Scientist: The target is a type II toxin-antitoxin system RelE/ParE family toxin: MTYQIEYTESAIDDIAYFKKYERVLIVTAIEEQLTYEPIREVRNRKPMGANALARWEVRVGKYRIFYDVEVLDRVVLIKAVGWKAHNTLYIRGKEYPL

The starting antibody Fv, numbered sequentially along each chain, is: VH: QVQLQESGAGLVKPSETLSLTCGVAGGSINAYKWSWIRQPPGKGLEWIGEISKIFGSNYNPSLKSRVTISVDTSKSQFSLKLSSVTAADTAVYYCARSPLLTISSHYFQYWGQGTLVTVSS VL: DIQMTQSPSILSASVGDRVTITCRASQSIGSNLAWYQQKPGKAPTLVIYDASNLRSGVPSRFSGTESGTEFTLTISSLQPDDFATYYCQQYKSLPLTFGQGTKLEIK

The predicted pose of the binder on its target:
């Protein structure tokens, strides 16, 4: 059972901040990891507490991908994309406190 | 509500440039892949090419030297230009939307109604 | 380029029949296959994606299966609305390619 991947405009802007080869890596990882069982908790994918970004996070190397899932419609909505450096989350080059 | 609508001249002279525009509604133009597909009368479907904000354009090698696809974000439109047309380019032209994915998203969820373009003297 | 070969070219059937349409890829495409329905004078519409997943709103009488490079669209009990031309399309690699179509006609 596969999910459709959708992006918010803000998430597109987040991804466009990366270099072109990184955009390919990020979107490929989203496809590979979130098309099947996006709400299954594993080591690199977990639900988040109440916060402003999203209800789920998946980690891919330094990248952090924040998403919501609509189970009934089988849709994954990508809400934000950033990277982690020295235990700090960055989105479009700005520090984002969690 | 997702809507796609083709527009442009229905008659083009041989050797000239075919030019079509697809107006889109029901989502951000930057969040999807956009394609042009054509169907000669009574025949099958041929993919012309695609464009997205994240990944740029890809064209069918059989048409690559004659095709330009572009996006106008401010008008929520994308367009097709096909240069040096011949009678073989006579077809119904469709615009279509697909998900923004790299390896598994080149199927077409939504189609415009299509517009016939005839190449004739 | 990956060629998609559909069979049969024309299929005559009656309301209530179980019908199958076959599409064969010239090489392995995994599950990267879609089925479209097209009525005369209209745009194609997506029926099935990823070989076997029904698009939302498509009746459950439609199903898709795969075995190797062979893909099958089945309509379990044909309805009047199902008479149309059907196309398969691979999306494993560029250029995207379609089968030549199967016209499903009323008997």
């Amino acid at each position: 059972m596969t999910y459709q991947i959708e992006y918010t405009e803000s998430a597109i802007d987040d991804i466009a901040y990366f270099k072109k080869y990184e955009r390919v890596l990020i979107v490929t990882a989203i496809e590979e990891q979130l098309t099947y069982e996006p709400i299954r908790e594993v080591r690199n994918r977990k639900p988040m507490g109440a916060n402003a970004l999203a209800r789920w996070e998946v980690r891919v190397g330094k990248y952090r991908i924040f998403y919501d899932v609509e189970v009934l419609d089988r849709v994954v909505l990508i809400k934000a994309v950033g990277w982690k450096a020295h235990n700090t989350l960055y989105i479009r080059g700005k520090e984002y406190p969690l | 509500q997702v809507q796609l609508q083709e527009s442009g001249a229905g008659l083009v002279k041989p050797s000239e440039t075919l030019s079509l525009t697809c107006g889109v509604a029901g989502g951000s133009i930057n969040a999807y892949k956009w394609s042009w597909i054509r169907q000669p009368p009574g025949k099958g479907l041929e993919w012309i090419g695609e464009i997205s904000k994240i990944f740029g354009s890809n064209y069918n090698p059989s048409l690559k030297s004659r095709v330009t696809i572009s996006v106008d974000t401010s008008k929520s439109q994308f367009s097709l230009k096909l240069s040096s047309v011949t009678a073989a380019d006579t077809a119904v032209y469709y615009c279509a939307r697909s998900p923004l994915l790299t390896i598994s998203s080149h199927y077409f969820q939504y189609w415009g109604q299509g517009t016939l373009v005839t190449v004739s003297s | 380029d990956i060629q998609m070969t559909q069979s049969p070219s024309i299929l005559s059937a009656s309301v209530g029949d179980r019908v199958t349409i076959t599409c064969r890829a010239s090489q392995s495409i995994g599950s990267n296959l879609a089925w479209y329905q097209q009525k005369p004078g209209k745009a194609p519409t997506l029926v099935i994606y990823d070989a076997s997943n029904l698009r939302s709103g498509v009746p459950s009488r439609f199903s898709g299966t795969e075995s190797g490079t062979e893909f099958t669209l089945t309509i379990s009990s044909l309805q009047p609305d199902d008479f149309a031309t059907y196309y398969c399309q691979q999306y494993k690699s560029l250029p995207l390619t379609f089968g030549q179509g199967t016209k499903l006609e009323i008997k």

Colleague: All structures and outcomes here are predicted, not measured.

Scientist: Does heavy-chain S28N/Y32R/T102Y favour binding or disfavour it?

Colleague: Disfavours it, by prediction. R32 gains a salt bridge to target E6, but Y102 loses threonine's side-chain hydrogen bonds to target T28 and E31, and heavy-chain positions 28 and 30 lose theirs to target E9. Those losses may outweigh the new charge pair.

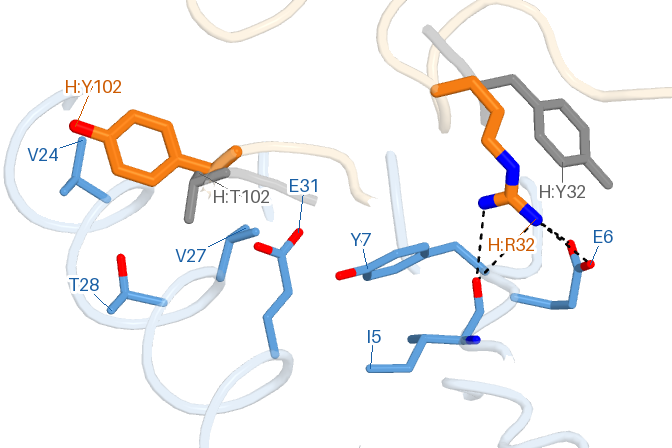
Heavy-chain T102Y/Y32R near target E6, T28 and E31, with old side chains gray, new ones orange and target residues blue. The close-ups each come from a single predicted structure, whose polar contacts are dashed; the text goes by what most predictions agree on, which may be fewer bonds.

Scientist: I need a binder at least as good as the start. Does heavy-chain F55Y/L100Y/L101N clear that bar?

Colleague: No, its predicted binding falls short. Y100 reaches target I12, but Y55 loosens against target V24 and V27, and N101 against target I5 and E31. Added polarity probably suits these largely nonpolar contacts poorly.

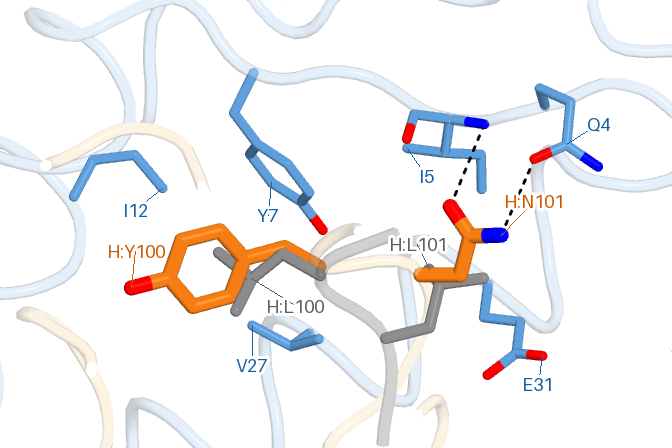
Heavy-chain L100Y/L101N near target I5, Y7, I12 and E31.

Scientist: Give me a call on heavy-chain N30Y/K53H/F55Y with light-chain D50N: keep, cut, or indifferent?

Colleague: Cut; predicted binding worsens sharply. The original heavy-chain residues contact target E9, I12, V24 and V27. The variant cannot be placed reliably, so its contacts offer no explanation.

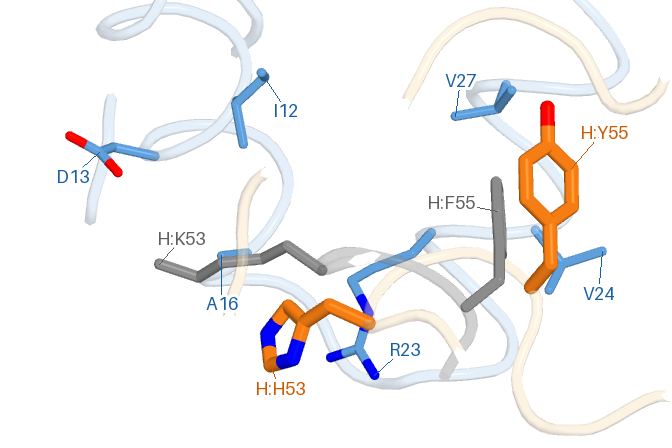
Heavy-chain K53H/F55Y near target I12, V24 and V27.

Scientist: Does heavy-chain I54E favour binding or disfavour it?

Colleague: Strongly disfavours it in the prediction, leaving no dependable pose. I54, in CDR-H2, rests against target helix residues I15 and A16. Burying a carboxylate there would likely be costly.

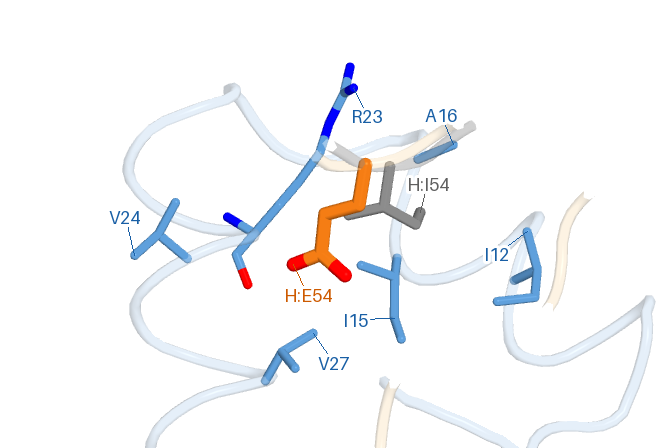
Heavy-chain I54E, laid onto the starting pose, near target I15 and A16.

Scientist: Is heavy-chain I54L at least as good as the start?

Colleague: Yes, and it is predicted to surpass it. Leucine retains target I15 and A16, adds I12 and R23, and makes a backbone hydrogen bond to R23. Branching farther from the backbone apparently fits this patch better. This becomes the working design.

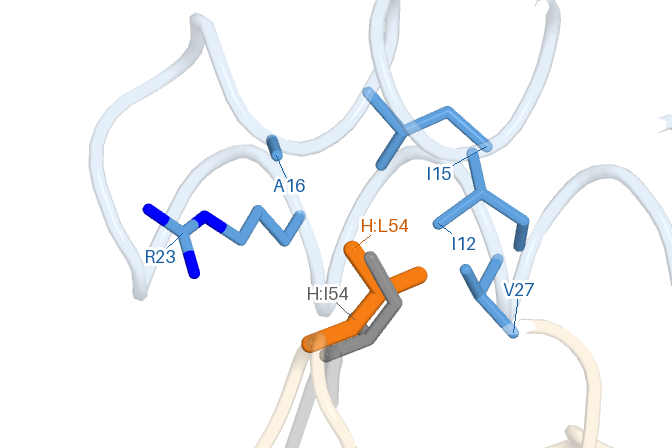
Heavy-chain I54L near target I12, I15, A16 and R23.

Scientist: Your call on heavy-chain P99L: keep, cut, or indifferent?

Colleague: Indifferent; predicted binding is flat, so proline stays. In CDR-H3, proline only grazes target Q4, while leucine lies against Q4 and E6. Light-chain Y49 loses its hydrogen bond to target Q4, perhaps cancelling the gain.

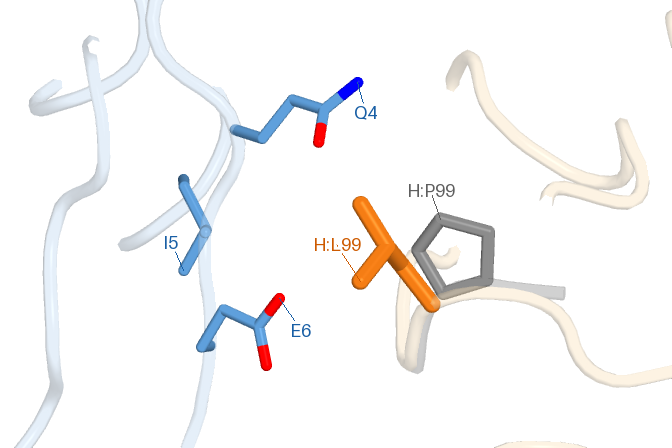
Heavy-chain P99L near target Q4, I5 and E6.

Scientist: Does heavy-chain N30F/L54V/G56Y help binding or hurt it?

Colleague: It is predicted to hurt greatly, and no reliable pose emerges. Valine may be too short to cover leucine's patch around target I15, though the new aromatics at the interface's edge could also interfere.

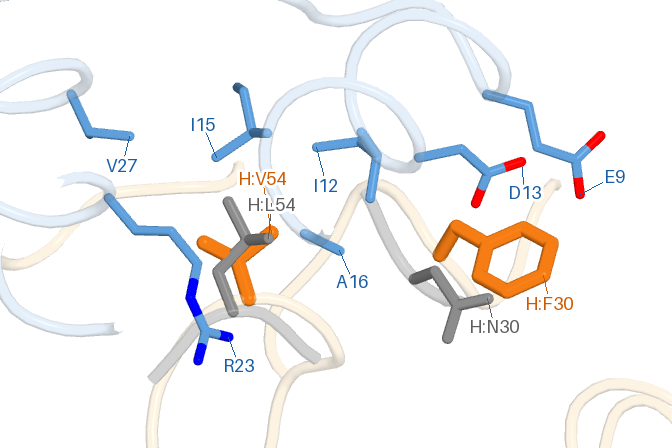
Heavy-chain L54V/N30F near target E9, I12, I15 and A16.

Scientist: Does heavy-chain F55Y/I103V/S104G at least match the working design?

Colleague: No, modelled binding falls short. F55 contacts target R23, V24 and V27, whereas Y55 holds only V24. Glycine also removes the serine hydroxyl that bonds to target E31. Either loss could matter.

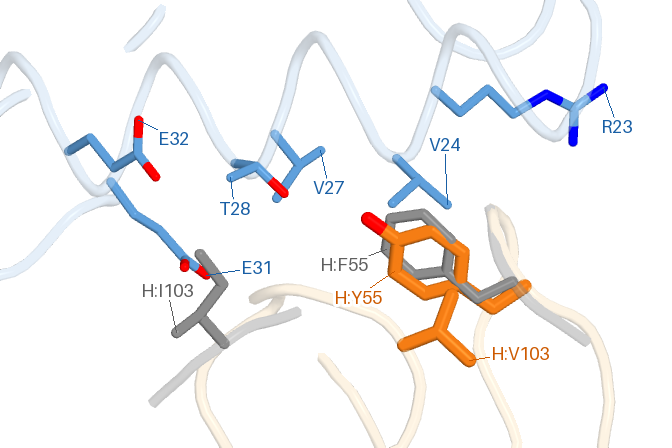
Heavy-chain F55Y/I103V near target R23, V24 and V27.

Scientist: Keep, cut, or indifferent on heavy-chain S28Y/L54K/G56E with light-chain Y49R?

Colleague: Cut; expected binding is far worse, with no trustworthy pose. Lysine puts charge where leucine meets the nonpolar patch, a plausible cause. The step also replaces hydrogen-bond partners of target E9 and Q4.

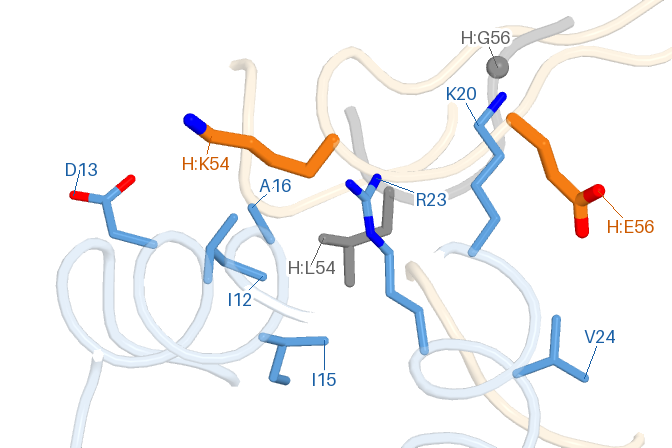
Heavy-chain L54K/G56E, laid onto the working design's pose, near target I15, A16 and K20.

Scientist: Does heavy-chain Y32H/S105Y/Q109L favour binding or disfavour it?

Colleague: Neither, the prediction suggests, so the working design stands. Histidine preserves tyrosine's hydrogen bond to target E6, and Y105 finds no lasting partner. Target Q4 loses bonds from heavy-chain positions 107 and 109 and light-chain Y49, which hints that these are dispensable.

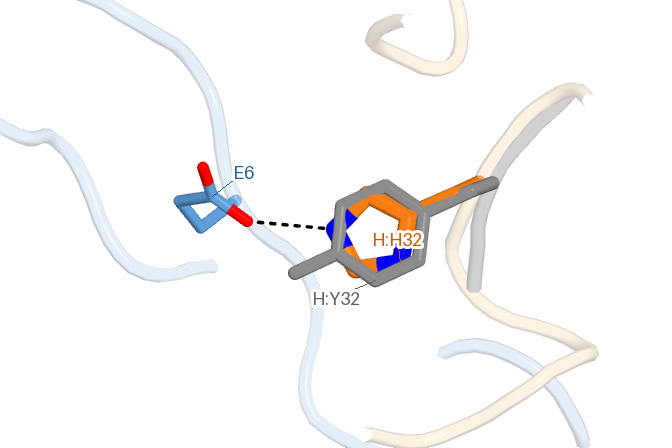
Heavy-chain Y32H near target E6.

Scientist: I need to equal the working design or better it. Does heavy-chain Y32N/T102V/S105Y clear that bar?

Colleague: Yes, it matches it in predicted binding, but is not carried forward. Valine, shaped like threonine, keeps target V27 and adds a backbone hydrogen bond to target E31. That may help offset lost bonds to target E6 and Q4.

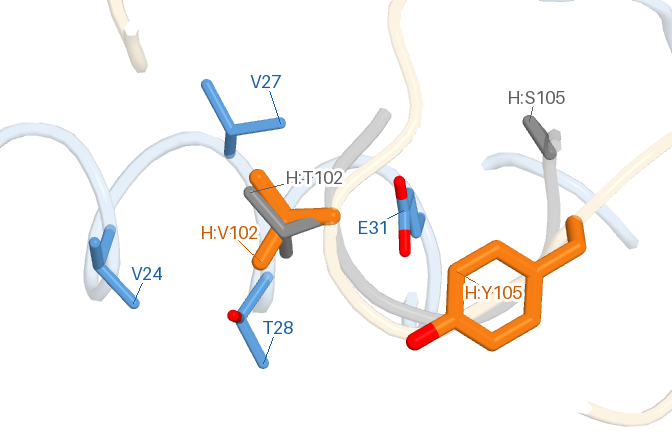
Heavy-chain T102V/S105Y near target V27, T28 and E31.

Scientist: What is the call on heavy-chain A31T/L100I/L101R/I103L?

Colleague: Keep; predicted binding improves, making this the working design. In CDR-H1, T31 nestles against target Y7, E9 and I12, a surface alanine hardly reaches, and heavy-chain K53 gains a salt bridge to target D13. These may outweigh I100 loosening from target Y7 and R101 giving up target I5, but no substitution can be credited alone.

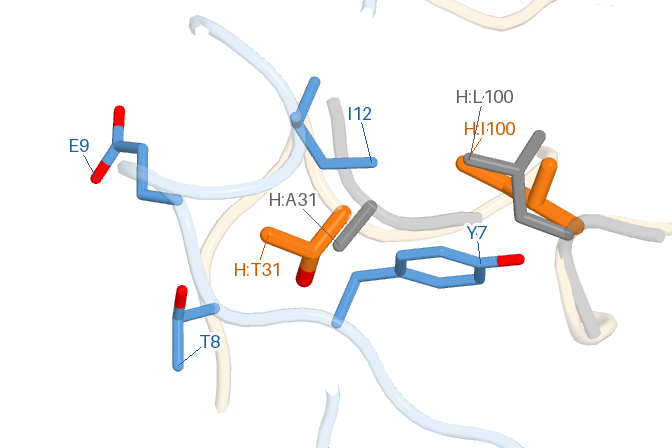
Heavy-chain A31T/L100I near target Y7, E9 and I12.

Scientist: Is heavy-chain T31I/Y32W/L54F/L103Y favourable or unfavourable?

Colleague: Very unfavourable, as computed, and its placement is uncertain. Every side chain grows, including those already fitted against target E6, Y7 and I15. Crowding is possible, but there are no dependable contacts to confirm it.

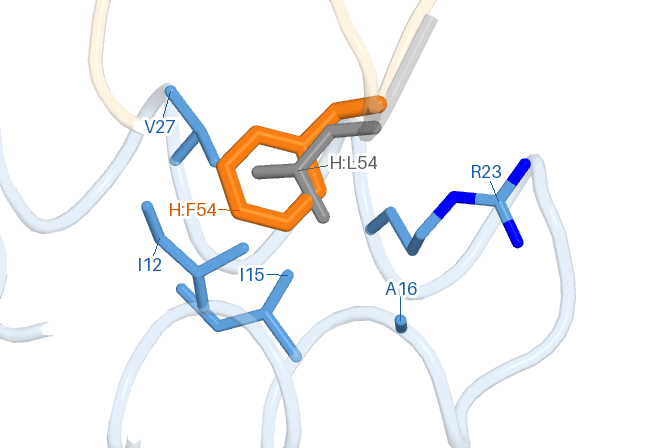
Heavy-chain L54F near target I12, I15, A16 and R23.

Scientist: Does heavy-chain S28H/N30H/T31L measure up to the working design?

Colleague: No, it is predicted to bind less well. H28 still hydrogen-bonds to target E9, but H30 loses that bond, L31 loses target Y7, and heavy-chain Y32 sits less snugly against target E6. The loop may accommodate these larger residues poorly in combination.

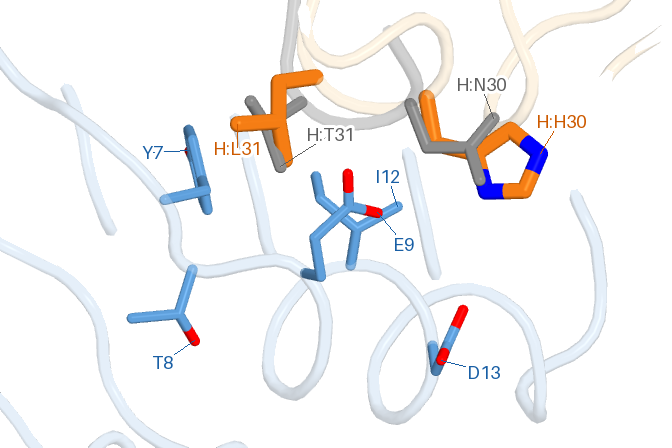
Heavy-chain T31L/N30H near target Y7, E9 and I12.

Scientist: Heavy-chain T31L/L103R/Y107Q: keep, cut, or indifferent?

Colleague: Indifferent; modelled binding is flat, so nothing is adopted. Where L103 only skims the helix, R103 forms a salt bridge to target E32 and a backbone hydrogen bond to target E31. Lost bonds to target Q4 and E6 may balance that.

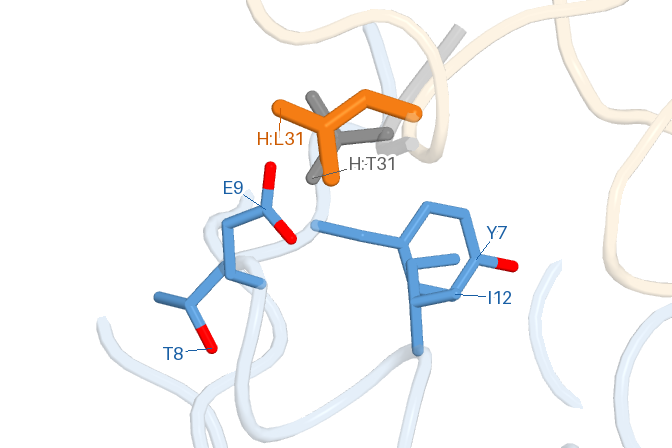
Heavy-chain T31L near target Y7, E9 and I12.

Scientist: Does heavy-chain T31S/P99L/T102V favour binding or disfavour it?

Colleague: Favours it, by prediction, and it becomes the working design. S31 trades threonine's packing for hydrogen bonds to the target backbone at Y7 and E9. L99 gains contact with target Q4 and E6, while V102 keeps target V27 and E31 but loses the bond to T28. P99L alone is neutral in an earlier step, so serine or the combination may be responsible.

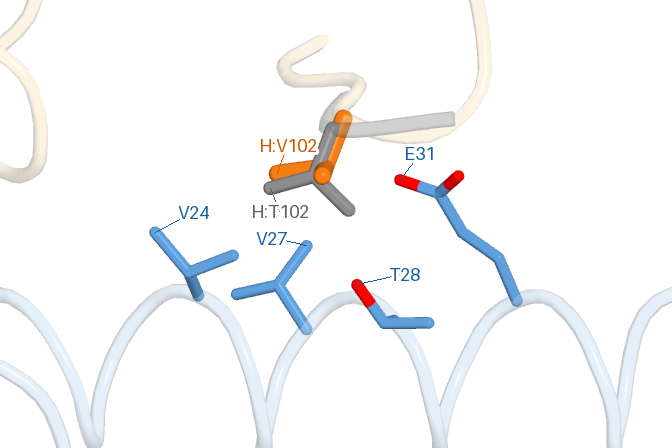
Heavy-chain T102V near target V24, V27, T28 and E31.

Scientist: Is heavy-chain N30D/L54R/V102A/L103G at least as good as that?

Colleague: No, predicted binding falls far short, without a credible pose. Arginine brings charge to leucine's nonpolar patch, while alanine and glycine strip away side-chain bulk resting on target V27, T28 and E31. Both changes probably hurt.

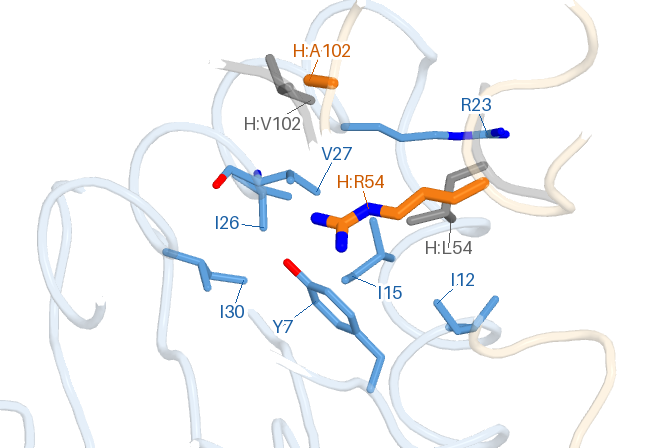
Heavy-chain L54R/V102A, laid onto the working design's pose, near target I12, I15, R23 and V27.

Scientist: And your call on heavy-chain N30V?

Colleague: Indifferent; expected binding is about the same, so asparagine stays. Valine settles against target E9 and I12, which asparagine merely brushes, and heavy-chain S28 and K53 regain polar contacts with target E9 and D13. The contacts don't explain the lack of improvement.

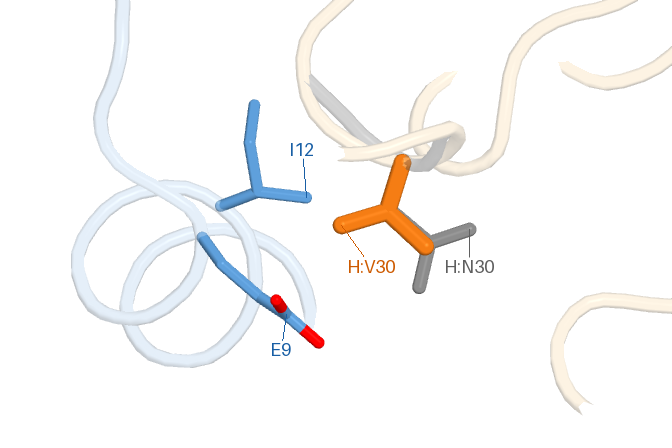
Heavy-chain N30V near target E9 and I12.

Scientist: Which design is best overall?

Colleague: The one carrying heavy-chain A31S/I54L/P99L/L100I/L101R/T102V/I103L, with the light chain unchanged. Its interface is confidently modelled, and it is predicted to bind far better than the start: VH: QVQLQESGAGLVKPSETLSLTCGVAGGSINSYKWSWIRQPPGKGLEWIGEISKLFGSNYNPSLKSRVTISVDTSKSQFSLKLSSVTAADTAVYYCARSLIRVLSSHYFQYWGQGTLVTVSS VL: DIQMTQSPSILSASVGDRVTITCRASQSIGSNLAWYQQKPGKAPTLVIYDASNLRSGVPSRFSGTESGTEFTLTISSLQPDDFATYYCQQYKSLPLTFGQGTKLEIK

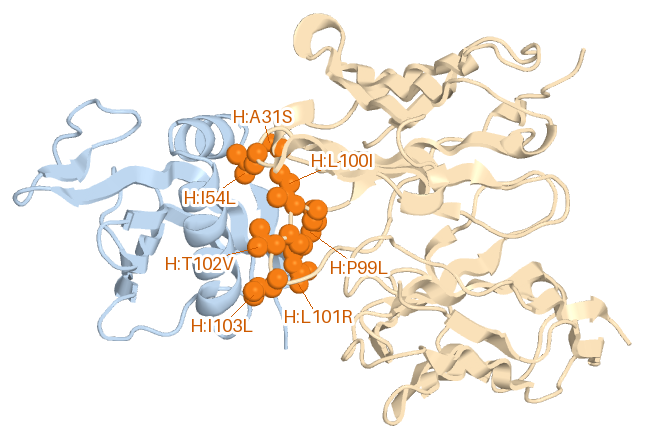
The whole final complex, with the target pale blue, the binder pale orange and side chains that differ from the start as orange spheres.

Scientist: What does this target want from a binder?

Colleague: The predictions favour well-fitted nonpolar side chains against its helices. The clearest case is leucine at heavy-chain 54, against target I12, I15 and A16. Beside it, heavy-chain F55 covers target R23, V24 and V27, while heavy-chain V102 and L103 meet target V27, T28 and E31, with backbone hydrogen bonds to E31.

Along the target's strand and the start of the next helix, the favoured design has a small hydroxyl residue at heavy-chain 31 for the target backbone at Y7 and E9, a hydrogen-bonding ring at heavy-chain 32 for target E6, and leucine at heavy-chain 99 against target Q4 and E6. These preferences are less certain, because the supporting gains come from combined substitutions.

The predictions argue against charge at heavy-chain 54. Valine or phenylalanine there, and tyrosine at heavy-chain 55, appear only in poorer variants, though always alongside other changes. Extra contacts, even salt bridges, do not by themselves ensure better predicted binding.